Editing an antibody Fv against co-chaperonin GroES

The target, co-chaperonin GroES: MAAISINVSTVKPLGDRVFVKVSPAEEKTAGGILLPDNAKEKPQIGEVVQVGPGKRNDDGTYSPVEVKVGDKVLYSKYAGTDIKLGGDDYVLLTEKDILASVA

The starting Fv and first parent, numbered sequentially along each chain: VH: EVQLQQSGAELVKPGSSVKISCKTSGDSSTYLDMNWVKQSHGKSLEWIGNILPYFGITRYNQKFKGKATLTVDKSSSTAYIQLNSLTSEDSAVYYCAREVYFFSGSGRFAMAYWGQGTTLTVSS VL: DIVMTQSPASLSASVGDTVTITCRASEFINNRVTWYQQKQGGSPQLLVYAVSNLADAVPSRFSGSGSGTQFSLKINRLQPEDFGTYYCQHEGSDSEAFGGGTKLEIK

Structure prediction before any mutation:
């Protein structure tokens, strides 16, 4: 039978981590995202491909992440951990590394 | 392959403005920063600023705030720099340079594609 | 703002020589240091990124190294096509800093 490949859909981030594809498919949106001129973080665009269950609280409940699979996100350019799967580049971020999402 | 084509040389008078274009051909992306770099004759490279074309987000070297304005026309894959209130000190070669993402464990970007340069001469 | 100070400003060398160009940061920095080569009459071209990674088609006689405040570009067995000007660059969180350049000339 054919060899089994690791598929991005099988990656399950833990906690409040978000798995983001670094070079999303090109699209045009009606609105942009505006950052202050004095913003300290250089931004980067990616597409959310997997989300974790959220941050676990002391009482055992979860605070879910506010982004979902398919969202285009603006994140801190040098944040997270780079992961390569197949020919594509991904970054594993925490929610705080995400600056904005585009609807 | 990606190529950056800049508009031609400019000879202008002090006090005027100029707009230099940088058209991307080939596999262009609106998700990677377009940088602008100044090189005065016999001198080093100076970063002017960049623009993230997808969102139109700009960042400027403080030295060039008020001097330079960066814009992009996504439909034509063309980035622009406008330079205002020109003086002889603005005479230089101006480059556009587009970043590329390199996998290196923490994400790295470098200006991998450069335009041919546009010579600006400000002369009375 | 971070300042990158290159040395030497110019260097004369012969084909076959080994040369080292240094770049010193004004404070401790991360490893986002890039080297560019600019030949006479041309645009800068990417040579090394992230301190030590060679860009595509760059010969293995080039190598980058360093950390903290000190970074170096080494060229082994200098070839005729290697003469030109070399620039280091640090990509900071909010700005870019180029070194002053090192002009490498034929002796």
């Amino acid at each position: 039978m054919a060899a089994i490949s690791i598929n991005v859909s099988t990656v399950k981030p833990l906690g409040d981590r978000v798995f983001v594809k670094v070079s999303p498919a090109e699209e045009k949106t009606a609105g942009g995202i505006l950052l202050p001129d004095n913003a300290k973080e250089k931004p980067q665009i990616g597409e959310v491909v997997q989300v974790g269950p959220g941050k676990r609280n002391d009482d055992g409940t979860y605070s879910p992440v506010e982004v979902k699979v398919g969202d285009k996100v603006l994140y801190s350019k040098y944040a997270g951990t780079d992961i390569k799967l197949g020919g594509d580049d991904y970054v594993l971020l925490t929610e705080k590394d995400i600056l904005a999402s585009v609807a | 392959e990606v190529q950056l084509q800049q508009s031609g040389a400019e000879l202008v008078k002090p006090g005027s403005s100029v707009k230099i274009s940088c058209k991307t051909s080939g596999d262009s992306s609106t998700y990677l920063d377009m940088n602008w770099v100044k090189q005065s004759h016999g001198k080093s490279l100076e970063w002017i600023g960049n623009i993230l074309p997808y969102f139109g987000i700009t960042r400027y070297n403080q030295k060039f705030k008020g001097k330079a304005t960066l814009t992009v026309d996504k439909s034509s894959s063309t980035a622009y720099i406008q330079l205002n209130s020109l003086t002889s000190e603005d005479s230089a070669v101006y480059y556009c340079a587009r970043e590329v993402y390199f996998f290196s464990g923490s994400g790295r970007f470098a200006m991998a594609y450069w335009g041919q340069g546009t010579t600006l001469t400000v002369s009375s | 703002d971070i300042v990158m100070t290159q040395s030497p400003a110019s260097l004369s060398a012969s084909v076959g020589d080994t040369v080292t160009i240094t770049c010193r940061a004004s404070e401790f920095i991360n490893n986002r240091v890039t080297w560019y080569q600019q030949k006479q009459g041309g645009s800068p071209q990417l040579l090394v990124y992230a301190v030590s990674n060679l860009a595509d088609a760059v010969p293995s006689r080039f190598s980058g190294s360093g950390s903290g405040t000190q970074f170096s570009l080494k060229i082994n067995r200098l070839q005729p096509e290697d003469f030109g000007t070399y620039y280091c660059q640090h990509e900071g969180s909010d700005s870019e800093a180029f070194g002053g350049g090192t002009k490498l000339e034929i002796k």

Every structure and binding outcome here is a computational prediction, not a measurement.

1. Q: Heavy-chain Phe109 rests against target Gln44, Lys77 and Tyr78. What follows from changing phenylalanine 109 to aspartate? A: The predicted effect is strongly negative, and the parent stays. No reliable binding geometry emerges. A short acid probably cannot replace the ring's broad surface, even beside a lysine.

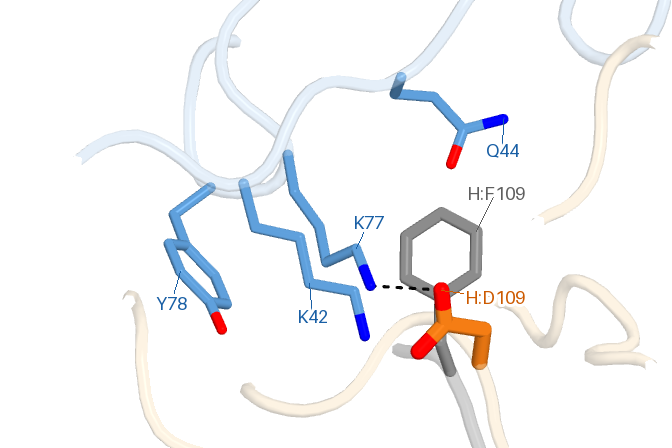
Heavy-chain phenylalanine 109 (gray) to aspartate (orange), with target Gln44, Lys77 and Tyr78 (blue). These views use one predicted model apiece and draw its polar contacts as dashes; the description keeps to bonds found in a majority of the models.

2. Q: Heavy-chain Phe103 lies along target Asp82, Ile83 and Lys84. How does phenylalanine 103 to methionine fare? A: It has a large negative predicted effect and is dropped. The mutant's placement is uncertain, suggesting that this target strand needs more than a flexible hydrophobic partner.

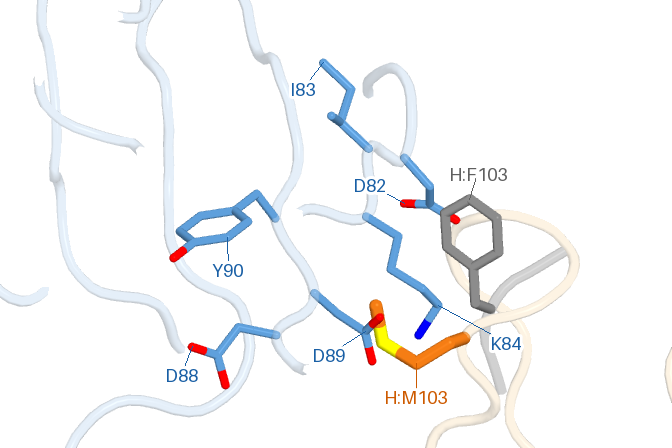
Heavy-chain phenylalanine 103 to methionine, overlaid on the parent's pose, with target Asp82, Ile83 and Lys84.

3. Q: Heavy-chain Glu99 pairs with target Lys77, while heavy-chain Tyr101, Phe103 and Gly107 all contact target Asp82. What comes of glutamate 99 to leucine, tyrosine 101 to phenylalanine, phenylalanine 103 to glutamate and glycine 107 to threonine? A: The prediction is sharply negative, so none is kept. No dependable complex appears. Losing a salt bridge or putting an acid near Asp82 could hurt, but neither is isolated.

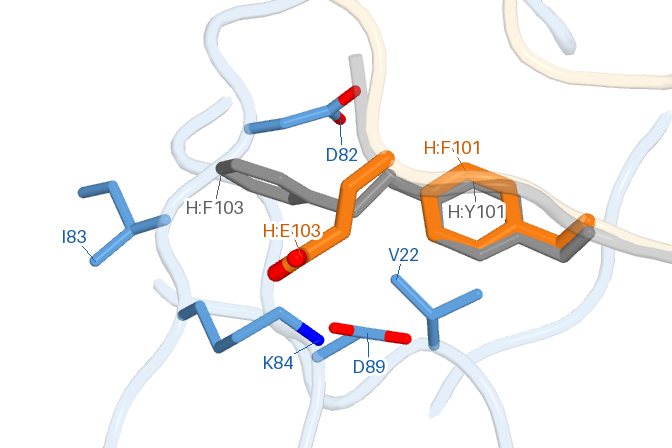
Heavy-chain tyrosine 101 to phenylalanine and phenylalanine 103 to glutamate, overlaid on the parent's pose, with target Val22, Asp82 and Lys84.

4. Q: Heavy-chain Tyr31 contacts target Pro24 through Glu27, heavy-chain Gly105 hydrogen-bonds to target Asp82, and the backbones of light-chain Gly92 and Ser95 bond to target Lys42. What about tyrosine 31 to arginine, glycine 105 to aspartate, glycine 92 to histidine and serine 95 to alanine? A: Their predicted effect is negative, and the parent stands. The new contacts are unresolved. Replacing glycines may strain the loops, though no single edit can be blamed.

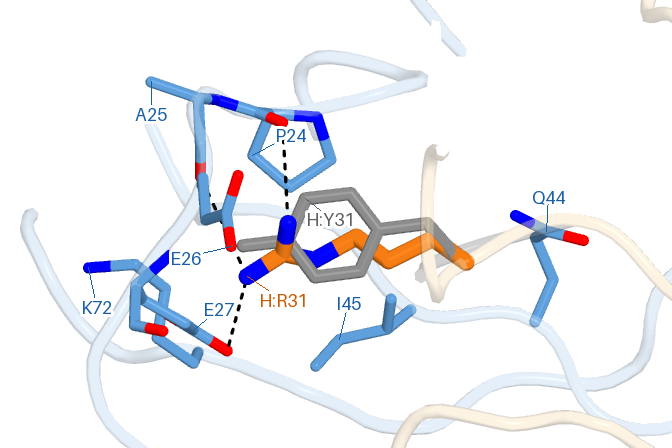
Heavy-chain tyrosine 31 to arginine, with target Pro24 through Glu27 and Ile45.

5. Q: Heavy-chain Tyr31 and Tyr54 touch target Ile45, heavy-chain Phe103 meets target Lys84, and light-chain Glu91 pairs with target Lys42 and Lys77. What happens with tyrosine 31 to isoleucine, tyrosine 54 to phenylalanine, phenylalanine 103 to tyrosine and glutamate 91 to aspartate? A: A strongly negative predicted effect rules the set out. The Fv cannot be placed reliably, leaving the cause open, although most of these edits look conservative.

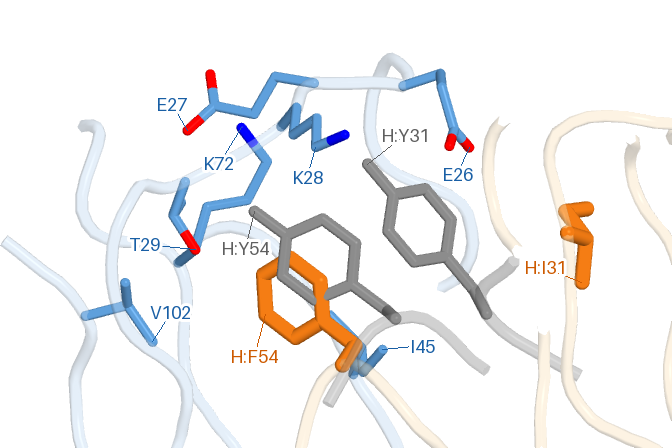
Heavy-chain tyrosine 31 to isoleucine and tyrosine 54 to phenylalanine, overlaid on the parent's pose, with target Glu26, Thr29 and Ile45.

6. Q: Heavy-chain Ser29 grazes target Glu26, and heavy-chain Tyr101 touches target Val22 and Asp89 and hydrogen-bonds to Asp82. Light-chain Ser93 and Asp94 skim the target's Lys40 to Lys42 loop. How do serine 29 to arginine, tyrosine 101 to lysine, serine 93 to valine and aspartate 94 to phenylalanine fare? A: The predicted effect is positive, and this mutant becomes the parent. Lys101 forms a salt bridge with Asp82, while Arg29 finds no lasting partner. Val93 meets target Glu41 and Tyr78 and bonds backbone to backbone with Lys42, and Phe94 lies against target Lys40 and Glu41. Charge pairing and added packing may both contribute.

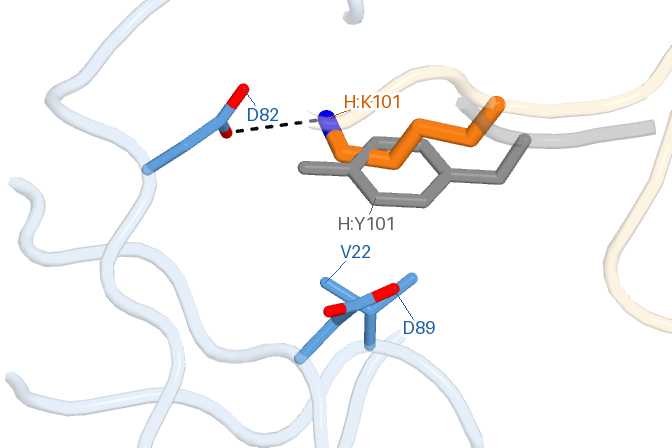
Heavy-chain tyrosine 101 to lysine, with target Val22, Asp82 and Asp89.

7. Q: Heavy-chain Phe55 nestles among target Ala30, Ile33, Ile45 and Val102. What does phenylalanine 55 to tyrosine do? A: Its predicted effect is heavily negative, so Phe55 remains. No trustworthy pose results. The added hydroxyl probably suits these nonpolar surroundings poorly.

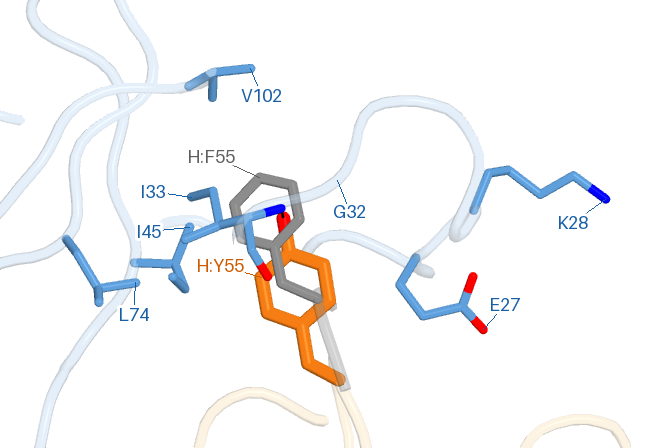
Heavy-chain phenylalanine 55 to tyrosine, with target Ile33, Ile45, Leu74 and Val102.

8. Q: Heavy-chain Tyr54 covers target Pro24 and Ile45 and hydrogen-bonds to the Ala25 backbone. What about tyrosine 54 to glycine? A: The edit is strongly negative in the prediction and is discarded. Gly54 only brushes target Glu27 and Thr29, and heavy-chain Thr30 and Tyr31 lose target Glu26 and Val22, respectively. The ring may both fill space and steady the neighboring binder loop.

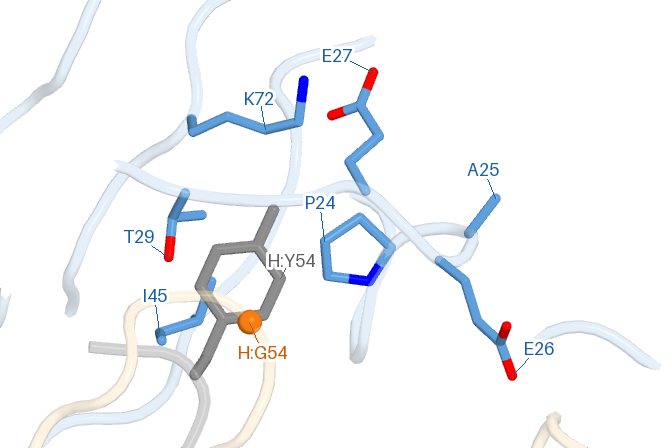
Heavy-chain tyrosine 54 to glycine, with target Pro24, Ala25 and Ile45.

9. Q: The backbone of light-chain Gly92 hydrogen-bonds to target Lys42 and Tyr78. What follows from glycine 92 to phenylalanine? A: A negative predicted effect leaves the parent in place. Phe92 hardly reaches Lys42, and light-chain Val93 loses its backbone bond to that lysine. Despite contacts gained elsewhere, a bulky side chain seems to disturb this loop's fit.

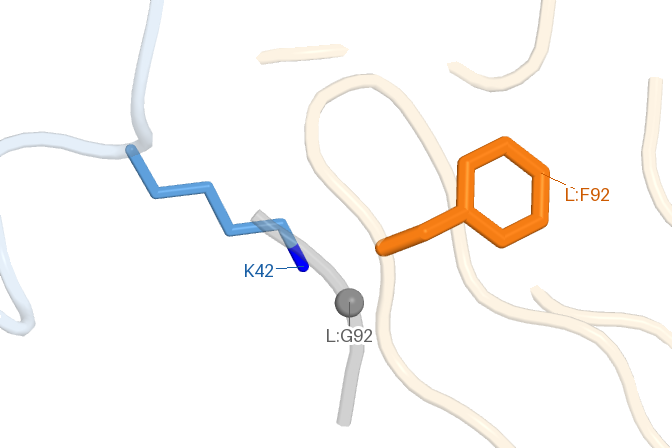
Light-chain glycine 92 to phenylalanine, with target Lys42.

10. Q: Heavy-chain Asp33 forms a salt bridge with target Lys77. How does aspartate 33 to phenylalanine fare? A: The computed effect is large and negative, and Asp33 stays. The binding geometry becomes uncertain. The ring likely crowds the lysine while depriving it of a countercharge.

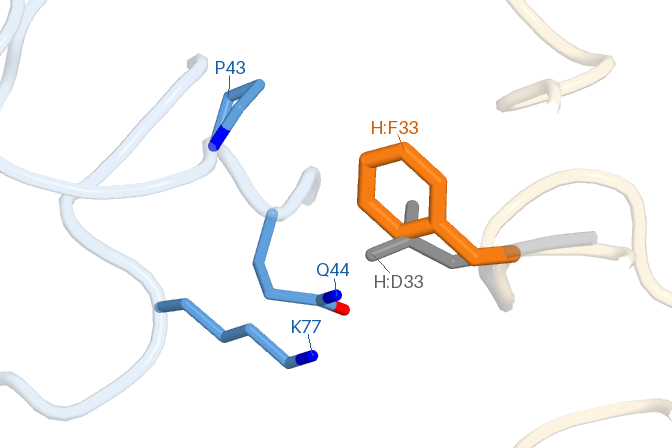
Heavy-chain aspartate 33 to phenylalanine, with target Pro43, Gln44 and Lys77.

11. Q: Heavy-chain Thr30 hydrogen-bonds to target Glu26, heavy-chain Gly105 grazes target Asp82, and heavy-chain Phe109 and light-chain Arg32 press on target Tyr78. What comes of threonine 30 to aspartate, glycine 105 to serine, phenylalanine 109 to tyrosine and arginine 32 to tyrosine? A: Together they have a strongly negative predicted effect and are set aside. Without a reliable pose, repulsion from Glu26 and crowding around Tyr78 are only possibilities.

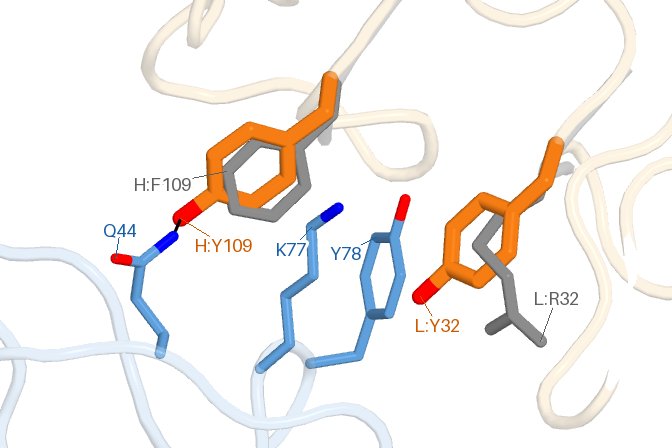
Heavy-chain phenylalanine 109 to tyrosine and light-chain arginine 32 to tyrosine, with target Gln44, Lys77 and Tyr78.

12. Q: Light-chain Phe94 leans on target Lys40 and Glu41. What does phenylalanine 94 to isoleucine do? A: The predicted effect is about neutral, and the parent keeps Phe94. Ile94 still contacts Lys40, so an aromatic ring appears unnecessary here.

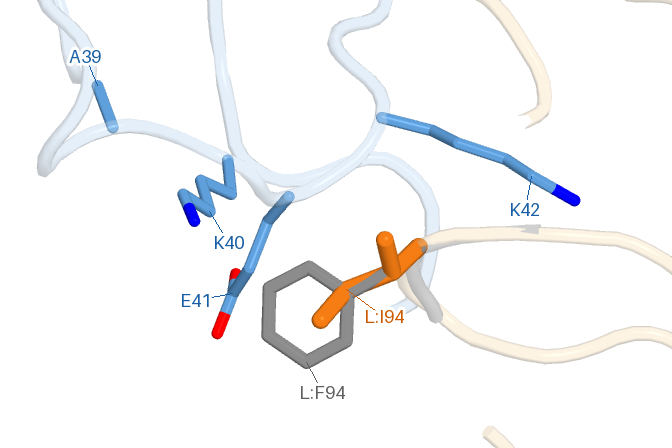
Light-chain phenylalanine 94 to isoleucine, with target Lys40 and Glu41.

13. Q: Heavy-chain Gly56, in CDR-H2, has no consistent contact with the target. What happens with glycine 56 to tyrosine? A: A positive predicted effect makes this the new parent. Tyr56 lies over target Gly31 and Gly32, whose lack of side chains probably lets the ring approach the backbone. Heavy-chain Leu52 and Ile57 also gain contact with target Pro43, though Ile57 loses target Leu35.

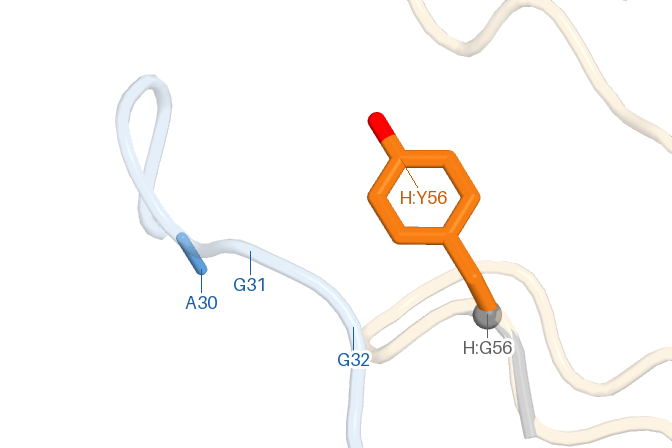
Heavy-chain glycine 56 to tyrosine, with target Ala30, Gly31 and Gly32.

14. Q: Heavy-chain Phe103 rests on target Asp82 and Lys84, and heavy-chain Ser106 skims target Gly80 and Asp82. Light-chain Val93 bonds to the backbone of target Lys42, a residue that light-chain Ser95 brushes. What about phenylalanine 103 to isoleucine, serine 106 to alanine, valine 93 to phenylalanine and serine 95 to phenylalanine? A: The prediction is strongly negative, and all are dropped. The contacts cannot be read reliably. Losing the ring at 103 may matter, as in mutant 2, but so may the added light-chain bulk.

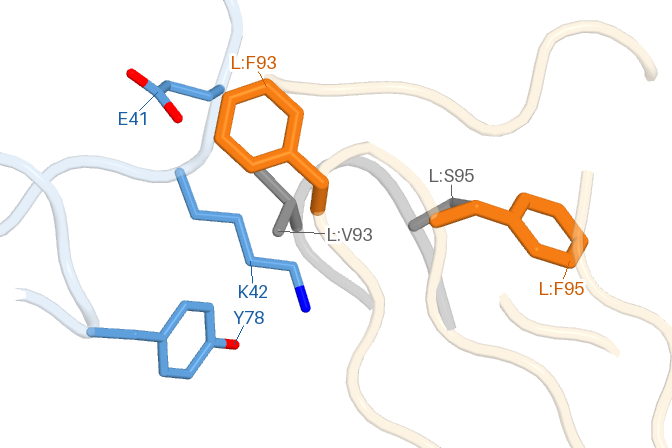
Light-chain valine 93 to phenylalanine and serine 95 to phenylalanine, overlaid on the parent's pose, with target Glu41, Lys42 and Tyr78.

15. Q: Heavy-chain Lys101 pairs with target Asp82. How does lysine 101 to arginine fare? A: Its predicted effect is positive, and the edit joins the parent. Arg101 keeps the salt bridge and adds a hydrogen bond to target Tyr75, while contacts elsewhere shift both ways. Arginine's broad guanidinium group probably serves both partners more easily than lysine's amine can.

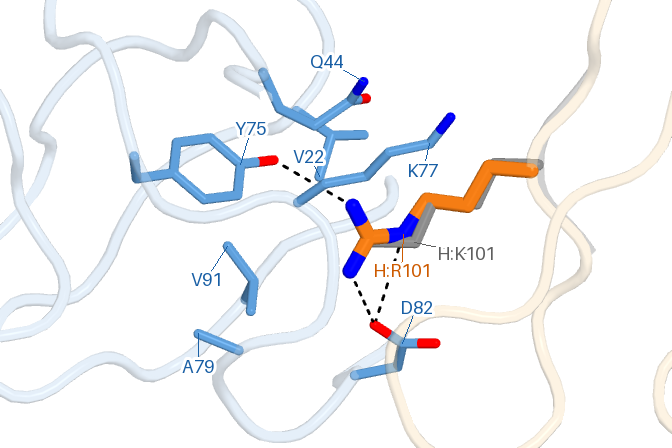
Heavy-chain lysine 101 to arginine, with target Tyr75 and Asp82.

16. Q: Heavy-chain Phe55 still sits among target Ala30, Ile33, Ile45 and Val102. What does phenylalanine 55 to tyrosine do in this parent? A: Again the predicted effect is strongly negative, and Phe55 stays. Tyr55 keeps most contacts, trading Ala30 for target Thr29, so contacts alone do not explain the drop. The cost of burying a hydroxyl would fit both this result and mutant 7.

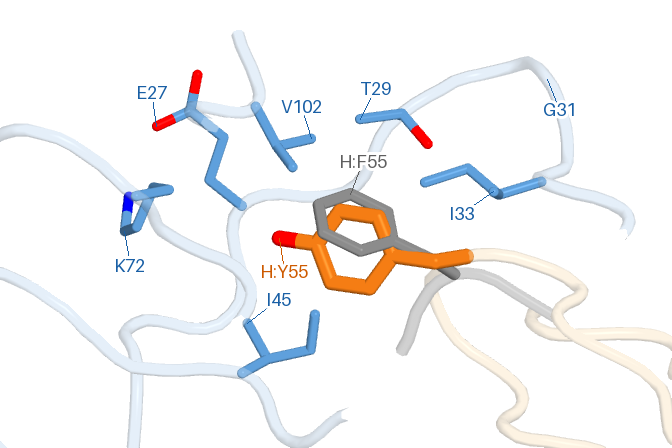
Heavy-chain phenylalanine 55 to tyrosine, with target Thr29, Ile33, Ile45 and Val102.

17. Q: Heavy-chain Ser106 lightly contacts target Asp82. What follows from serine 106 to glutamine? A: The prediction is essentially unchanged, and Ser106 is retained. Gln106 only grazes target Gly80 and Asp82, suggesting that the extra length finds little to hold.

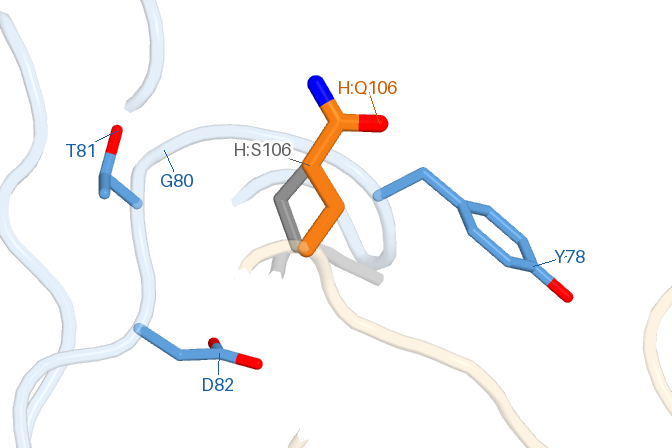
Heavy-chain serine 106 to glutamine, with target Gly80 and Asp82.

The best design is mutant 15, predicted to be far better than the start, with a confidently modelled interface. Its heavy chain carries serine 29 to arginine, glycine 56 to tyrosine and tyrosine 101 to arginine. Its light chain carries serine 93 to valine and aspartate 94 to phenylalanine.

Final sequence: VH: EVQLQQSGAELVKPGSSVKISCKTSGDSRTYLDMNWVKQSHGKSLEWIGNILPYFYITRYNQKFKGKATLTVDKSSSTAYIQLNSLTSEDSAVYYCAREVRFFSGSGRFAMAYWGQGTTLTVSS VL: DIVMTQSPASLSASVGDTVTITCRASEFINNRVTWYQQKQGGSPQLLVYAVSNLADAVPSRFSGSGSGTQFSLKINRLQPEDFGTYYCQHEGVFSEAFGGGTKLEIK

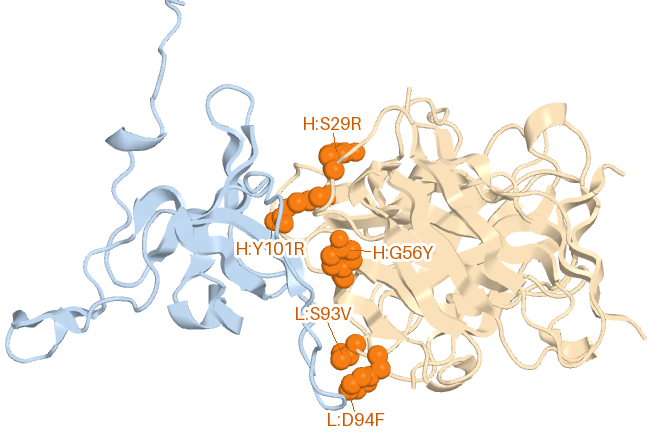
The final complex, with GroES pale blue, the Fv pale orange and side chains that differ from the start as orange spheres.

Against GroES, the predictions favor aromatic rings in CDR-H2: heavy-chain Tyr54 on target Pro24 and Ile45, Phe55 among target Ile33, Ile45 and Val102, and Tyr56 over target Gly31 and Gly32. Heavy-chain Phe103 and Phe109 supply further rings against target Lys84 and Tyr78, respectively. Matched charges are favored too, with acids at heavy-chain 33 and 99 for target Lys77 and arginine at heavy-chain 101 for target Asp82 and Tyr75. Light-chain Gly92 and Glu96 hold target Lys42, while light-chain 94 accepts phenylalanine or isoleucine. The predictions argue against adding a hydroxyl at heavy-chain 55, removing the rings at heavy-chain 54, 103 or 109, and placing a bulky ring at heavy-chain 33 or light-chain 92.